The starting design was an 88-residue minibinder set against the edge of a β-sheet in its target, a thioesterase-like family protein from Leptospira.

Target sequence: MGETGFNLPTDFAYETKFPVRHADARSAITATGAYVSHVTYENMVLLINEAFDLFLASNGDSKWNFAGSNIIVPKMEVEFKSEVKAGEVLTFRIQPTNFGNKSFDLITAVIKENGELAALSKTVLIFFDYKEKKTMPVPEAFRNRYQK

Starting binder sequence: SPSDEEVESVKNMILHVADNHPERTDPEELRENGIILEAINRIRPLPDEQLKALKAFADNLTKERDVDVTVERVGGKTTIRIRPKERN

In silico complex, binder last:
């Protein structure tokens, strides 16, 4: 069983693709003098966050005003599975899951051109009223859109 | 693989996560609501020397910043946890 504590979904509600720019990678010279450029851990996190922002925007909102409500992200888990070279096009698939009364999870799978998993991420989102400083229920419209 | 570059990339990720909080709400207010901010990153198992170096980096960062950073081998993976420090 997986040590991350979450499973890869079989269905994904959202997909986007990013070409990995050389700016997202760190270059190194091997012992033989060859030039190698791999996506850094920090830039993989940035790319996952960008895919997350695009998912939120696809609902007509930003991460700061999602589904007509406020959200917070108290927890993000990332498991790095394999290296990604600069120049690859990465596929990001996102599925909302694990709905509670006030929260849900987003599972993001990062997939390389060869079909291998580069990373898995689970982000916990809680609906939070910043004005009242209180948690609030998942809006029914959002729940009905994604909860299966 | 170039082990020094991988360790450097992990350190940069830790710094990035510690510095680039996605929340606009004061962490203390979140704690008062029972909400604890946490980032967990799991990478491949690292050789003992690299793990030791990352633990030293994490301990030093914990002392010098308003974060609690731990690095442990859990289930064969290198696990990095980053949380705000407890505040009185």
């Amino acid at each position: 069983m997986g040590e991350t504590g979450f499973n890869l979904p079989t269905d994904f509600a959202y997909e986007t693709k990013f070409p990995v720019r050389h700016a997202d990678a760190r270059s190194a010279i091997t012992a033989t003098g060859a030039y190698v450029s791999h996506v850094t851990y920090e830039n993989m996190v940035l790319l996952i966050n960008e895919a997350f922002d695009l998912f939120l925007a696809s609902n007509g909102d930003s991460k700061w005003n999602f589904a007509g409500s406020n959200i917070i992200v108290p927890k993000m888990e990332v498991e790095f599975k394999s290296e990604v070279k600069a120049g690859e096009v990465l596929t990001f698939r996102i599925q909302p899951t694990n709905f509670g009364n006030k929260s849900f999870d987003l599972i993001t799978a990062v997939i390389k051109e060869n079909g291998e998993l580069a990373a898995l991420s689970k982000t916990v989102l809680i609906f939070f009223d910043y004005k009242e400083k209180k948690t609030m229920p998942v809006p029914e419209a959002f729940r009905n859109r994604y909860q299966k | 693989s170039p082990s020094d570059e991988e360790v450097e990339s992990v350190k940069n990720m830790i710094l990035h996560v510690a510095d680039n909080h996605p929340e606009r709400t004061d962490p203390e207010e979140l704690r008062e609501n029972g909400i604890i901010l946490e980032a967990i990153n799991r990478i491949r198992p690292l050789p003992d020397e690299q793990l030791k170096a990352l633990k030293a980096f994490a301990d030093n960062l914990t002392k010098e910043r308003d974060v609690d950073v731990t690095v442990e081998r859990v289930g064969g993976k290198t696990t990095i946890r980053i949380r705000p420090k407890e505040r009185n």

The binder's first strand extended the target's sheet, with E38, I40 and R42 making backbone hydrogen bonds to target P74, M76, V78 and F80. On one side, the binder's first helix lay against target Y41, E42, V45 and L46. On the other, its second helix and the neighbouring loops covered target I72, P74 and F128. All structures here were computed, and every change in binding reflects a model's assessment of the interface, with nothing measured. Mutations always refer to the binder.

With A39V/K77R, binding was expected to fall far below that of the starting design. Binder A39, in the pairing strand, had only grazed target M76, while binder K77, in the third strand, had formed a salt bridge with target E79. The variant could not be placed reliably on the target. Arginine keeps the charge, so crowding by valine is a possible cause, but the two mutations were not separated.

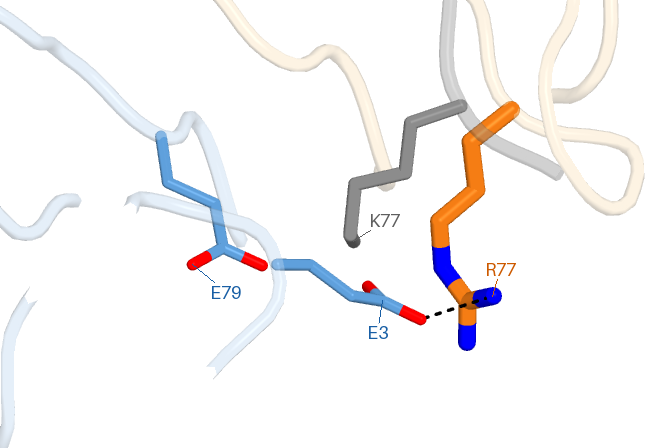
K77R near target E3 and E79, with the old side chain in gray, the new one in orange and target residues in blue. Here and below, any dashes link polar atoms that lie close in one sampled model; the description keeps to bonds found in a majority of the models.

Introducing N41D/I43V gave much looser predicted binding. Both positions lie in the first strand, where N41 had lightly touched target V45, V78 and F80, and I43 had rested against target Y41 and F80. No dependable binding mode emerged. A charge beside this nonpolar patch could be costly, as could a shorter side chain against its aromatic rings.

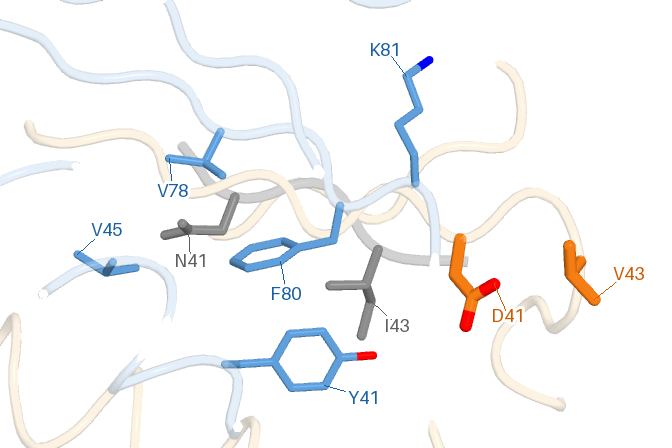
N41D and I43V, laid onto the earlier pose, with target Y41, V45, V78 and F80.

For predicted binding, I40L alone was very harmful. Like isoleucine, leucine paired its backbone with target M76 and V78 and lay against target E77, and binder E5 even gained a contact with target R26. These contacts do not explain the loss. One possibility is that isoleucine, which branches at the β-carbon and favors extended backbones, held the strand in shape better.

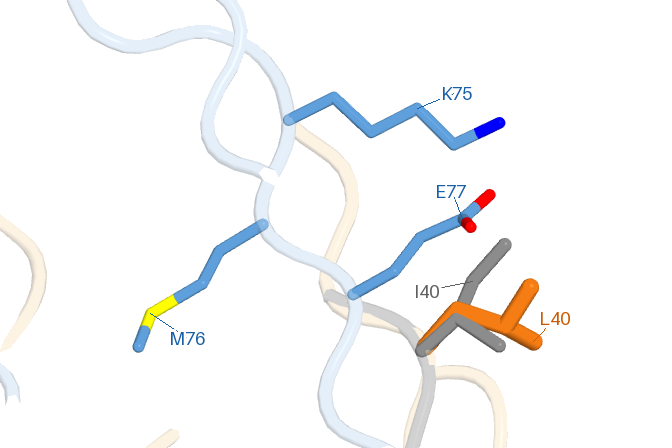
I40L beside target K75, M76 and E77.

E5L/L30A, applied to the starting design, yielded a far looser binder in the model. E5, in the first helix, had just reached target S27 and A28, and L30, in the second, had leaned on target F128. The variant had no trustworthy placement, and it remained unclear whether the lost charge, the smaller nonpolar side chain or both were responsible.

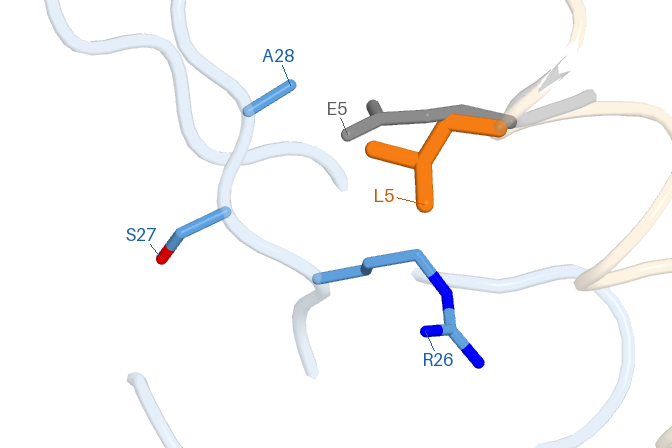
E5L, laid onto the earlier pose, with target R26, S27 and A28.

Once E29R/I40S was made, binding was expected to decrease sharply. Binder E29, in the second helix, had formed a salt bridge with target K133, and binder I40 had sat in the middle of the strand pairing. The model could not settle on a complex. Arginine might repel the lysine, and serine supports a strand less well than isoleucine, so either could have contributed.

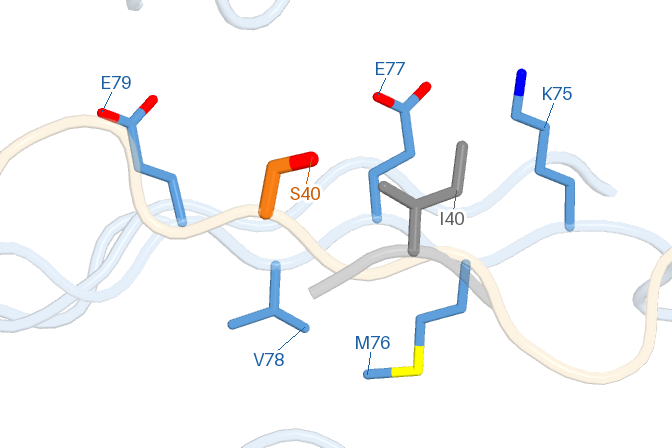
I40S, laid onto the earlier pose, along target residues K75 to E79.

When E23D/L30I was introduced, predicted binding held about steady. Loop residue E23 had touched target I72, whereas D23 lay against target V73 and hydrogen-bonded to its backbone. Binder T25 also gained a hydrogen bond to target Y130, but I30 lost the contact that leucine had made with target F128. Gains and losses may have cancelled, and the starting design remained the best design so far.

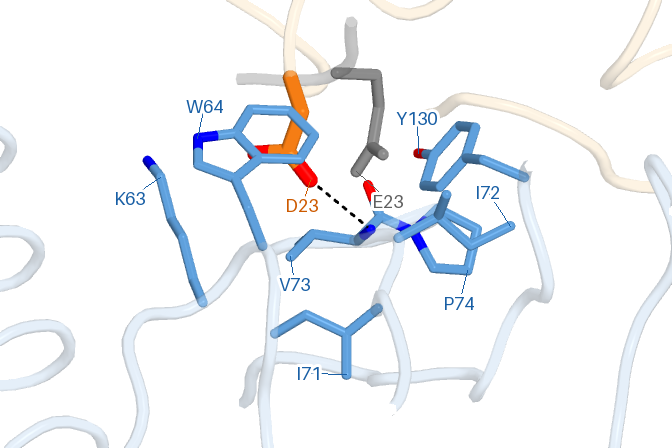
E23D among target I72, V73, P74 and Y130.

I35R was severely damaging to computed binding. I35, in the loop leading into the first strand, had nestled against target I72, P74 and F128. With arginine there, no convincing pose was found. That surface is nonpolar and probably offered a charged group little in exchange for the water it would lose.

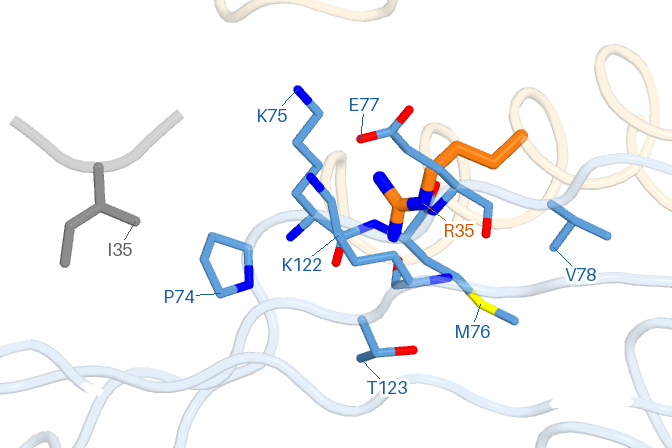
I35R, laid onto the earlier pose, with target P74 to V78, K122 and T123.

E29I yielded a tighter predicted binder. In the second helix, glutamate's salt bridge with target K133 gave way to isoleucine packing against both K133 and F128, and binder N33 gained a contact with target T135. An exposed salt bridge is often worth little because water competes for both charges, so covering an aromatic ring and the lysine's hydrocarbon stem was plausibly the better trade. E29I was carried forward.

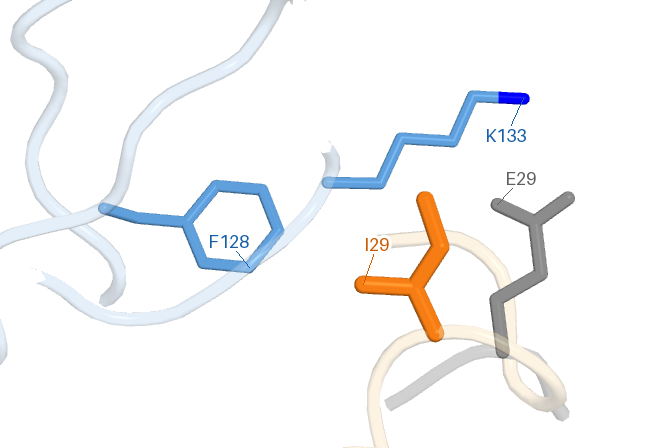
E29I with target F128 and K133.

With V10W/I40Q added, binding was expected to drop far below the best design so far. In the first helix, V10 had touched target Y41, and W10 reached target F80 as well. The binder shifted: the backbone of Q40 paired with target V78 and F80 instead of M76 and V78, and binder I36 took over the pairing with M76. Binder I29 and N33 lost their hold on target K133. The strand had slipped along the sheet edge, though neither mutation could be singled out as the cause.

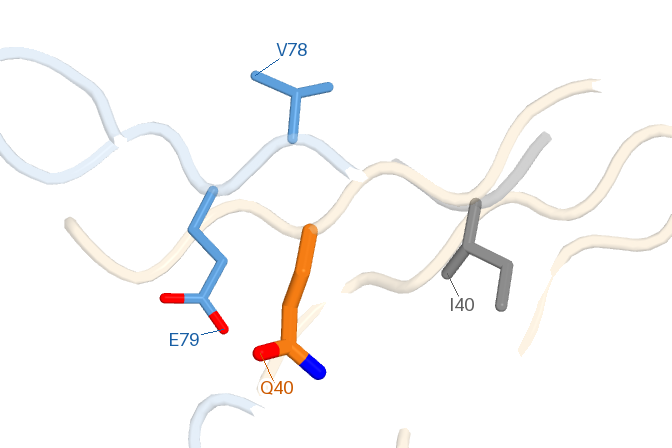
I40Q near target V78 and E79, with the old binder laid onto the new pose.

Introducing L30R left modelled binding essentially unchanged. In the best design so far, this second-helix leucine only brushed target I72, and arginine found no lasting partner. Contacts from binder I29 to target K133 and from binder I35 to target I126 were lost without evident cost. Position 30 appeared to be peripheral, and the mutation was not kept.

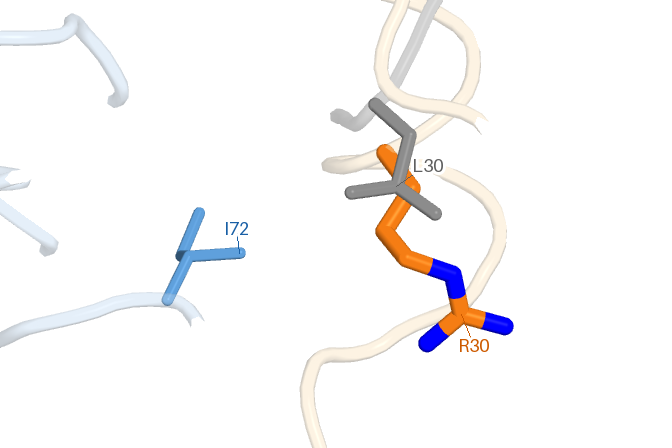
L30R near target I72.

For predicted binding, E6D/E23D was inconsequential. In the first helix, E6 had packed against and hydrogen-bonded to target Y41. The shorter D6 instead formed a salt bridge with target R26, while sitting near the like charge of target E83. In the loop, D23 kept glutamate's contacts with target I72 and the V73 backbone and added packing on V73. Both sites seemed to accept either acid, and neither change was retained.

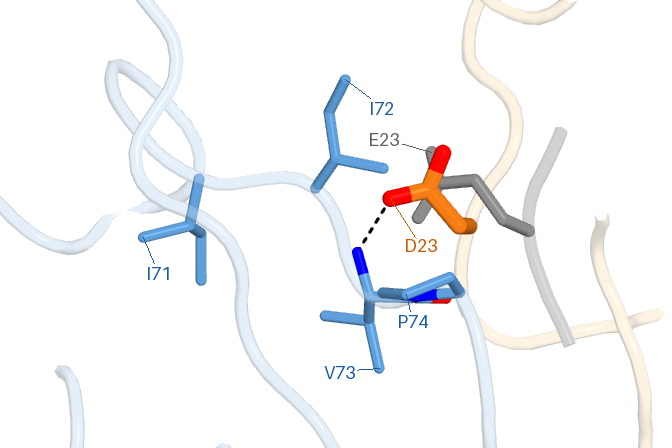
E23D beside target I71, I72, V73 and P74.

R42W, applied to the best design so far, yielded a looser binder in the prediction. Tryptophan preserved this strand position's backbone hydrogen bonds to target V78 and F80 and its packing against target E79, but it could not replace the salt bridge with target E77. Binder E6 also came close to the negative charge of target E83. Aromatic bulk was apparently a poor substitute for a positive charge on this acidic stretch.

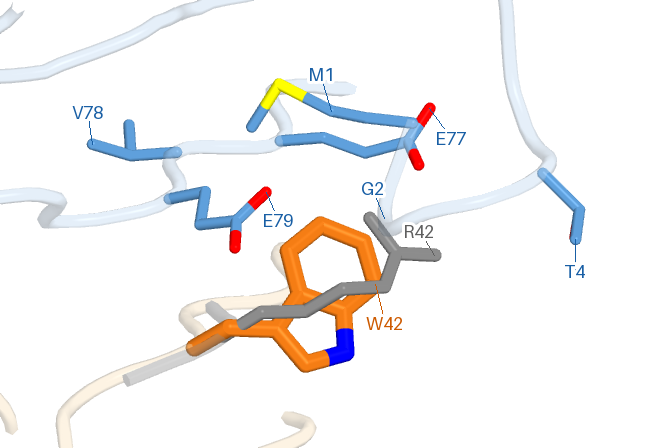
R42W with target T4, E77, V78 and E79.

Once E38V/A39S was considered, binding was expected to decrease greatly. Binder E38 had paired its backbone with target P74 and M76 and formed a salt bridge with target K75, while its neighbour A39 had made only glancing contact with M76. The model gave no reliable arrangement for the variant. Removing the acid may have loosened this end of the strand, although a role for serine could not be excluded.

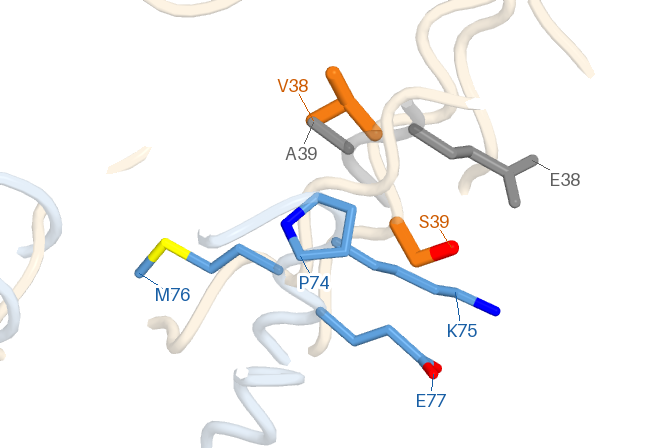
E38V and A39S, laid onto the earlier pose, with target P74 to E77.

Introducing E38I by itself gave much weaker predicted binding. Again the complex was left uncertain, showing that replacing this glutamate was enough to upset it. Isoleucine and valine both favor strands, so strand preference was evidently insufficient here. The position may need a charged or unbranched side chain beside target K75.

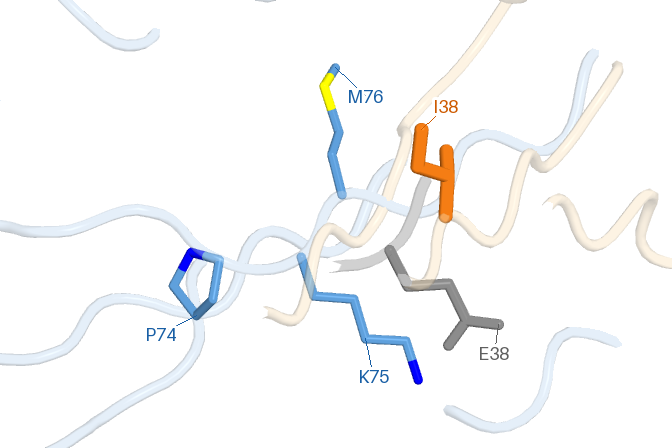
E38I, laid onto the earlier pose, with target P74, K75 and M76.

R42E was harmful to modelled binding. The backbone still paired with target V78 and F80, but the salt bridge with target E77 was gone and the new acid lay close to target E79. Tryptophan and glutamate, very different residues, both lost that bridge and both fared worse, which suggests that arginine's charge mattered.

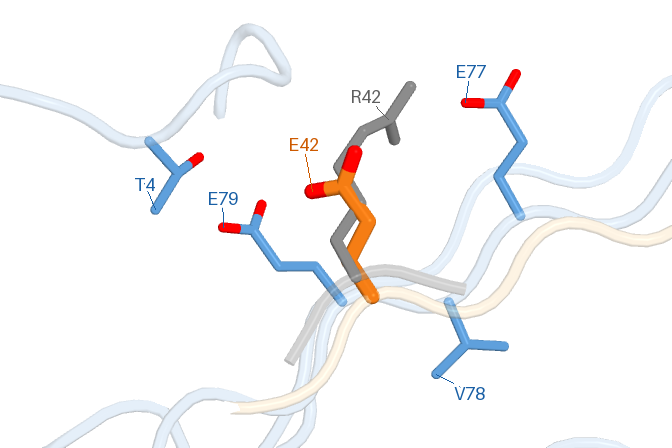
R42E with target T4, E77, V78 and E79.

I35L/N41I yielded a far looser predicted binder. Loop residue I35 had fitted against target I72, P74 and I126, and strand residue N41 had rested on target F80. No credible pose remained to compare with these contacts. Both replacements are nonpolar, as are the surfaces they would face, so the trouble may have been shape at one site or both.

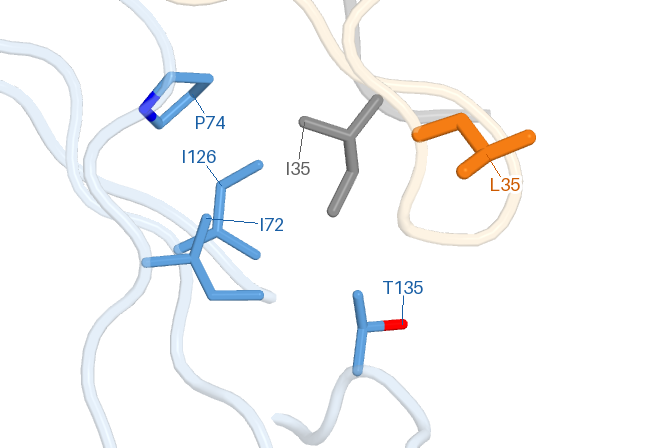
I35L, laid onto the earlier pose, with target I72, P74, I126 and T135.

With I36H/P45A, binding was expected to increase over the best design so far. Both positions lie in loops flanking the first strand. Residue 36 only skimmed target P74 before and after, and residue 45 had no consistent target contact in either form. Elsewhere, binder P22 gained a contact with target V73 and binder N41 lost one with target F80. The direct contacts do not account for the gain, which may have come from how the loops positioned the strand. Both mutations were carried forward alongside E29I.

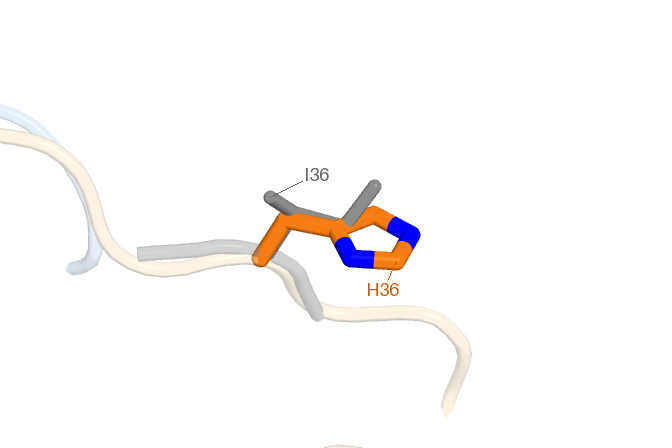
I36H, with no target residue near enough to be drawn.

When P2Y/S9A was introduced, predicted binding loosened. At the start of the first helix, P2 had made no stable contact, and tyrosine scarcely reached target Y41. Binder S9 had hydrogen-bonded to the backbone of target Y41 and to target E42, whereas alanine kept only the packing on Y41. Binder E6 also lost its hydrogen bond to Y41, and binder N12 and M13 came off E42, although H16 gained a contact there. Loss of the serine hydroxyl is a plausible explanation, but it was not tested alone.

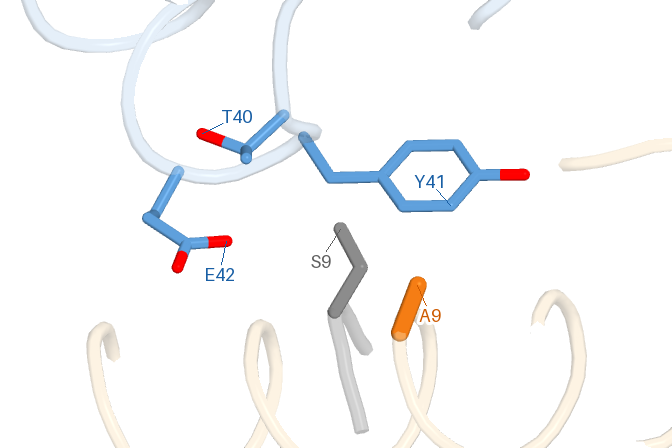
S9A with target T40, Y41 and E42.

For computed binding, H16N made little difference. Histidine, farther along the first helix, had lain against target L46, while asparagine made only faint contact with target E42. The L46 contact therefore seemed dispensable, and the mutation was not adopted.

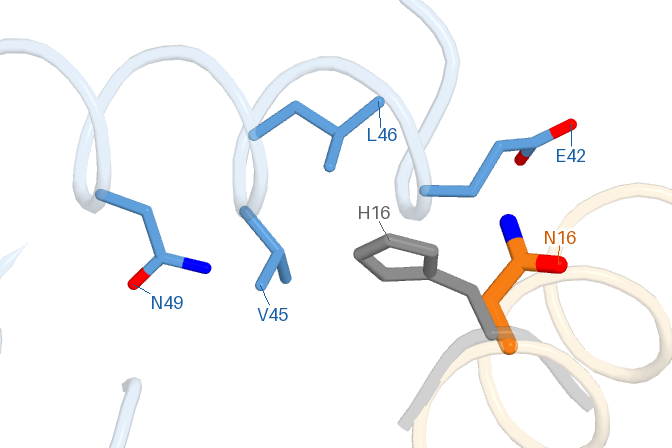
H16N with target E42, V45, L46 and N49.

The best design overall was E29I/I36H/P45A, which had a confidently modelled interface and was predicted to bind better than the starting design.

Final binder sequence: SPSDEEVESVKNMILHVADNHPERTDPEILRENGIHLEAINRIRALPDEQLKALKAFADNLTKERDVDVTVERVGGKTTIRIRPKERN

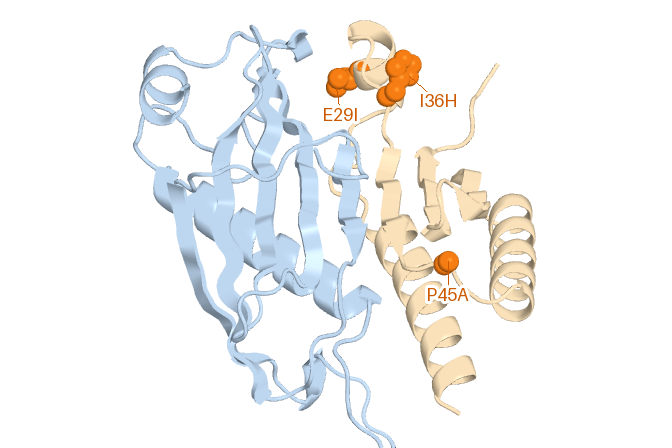
The whole final complex, with the target in pale blue, the binder in pale orange and the side chains that differ from the start as orange spheres.

The predictions favored a binder whose strand paired with target P74 to F80 through positions 38, 40 and 42. Although that pairing used backbone atoms, the side chains mattered: glutamate was preferred at 38, isoleucine at 40, and arginine at 42, opposite target E77 and E79. Beside the strand, isoleucines at binder 29 and 35 suited the nonpolar surface of target I72, P74, I126 and F128. On the other side, the favored design kept the small hydrogen-bonding S9 against target Y41 and E42, with the nonpolar binder residues V10, M13 and I43 gathered around Y41. Binder H36 and A45 were favored as a pair, while positions 6, 16, 23 and 30 tolerated some change.

The predictions argued against a nonpolar branched residue at binder 38, arginine at 35, and loss of the positive charge at 42. They also called for care with seemingly conservative changes in the pairing strand, since every variant that altered a binder residue from 38 to 43 was predicted to bind less well.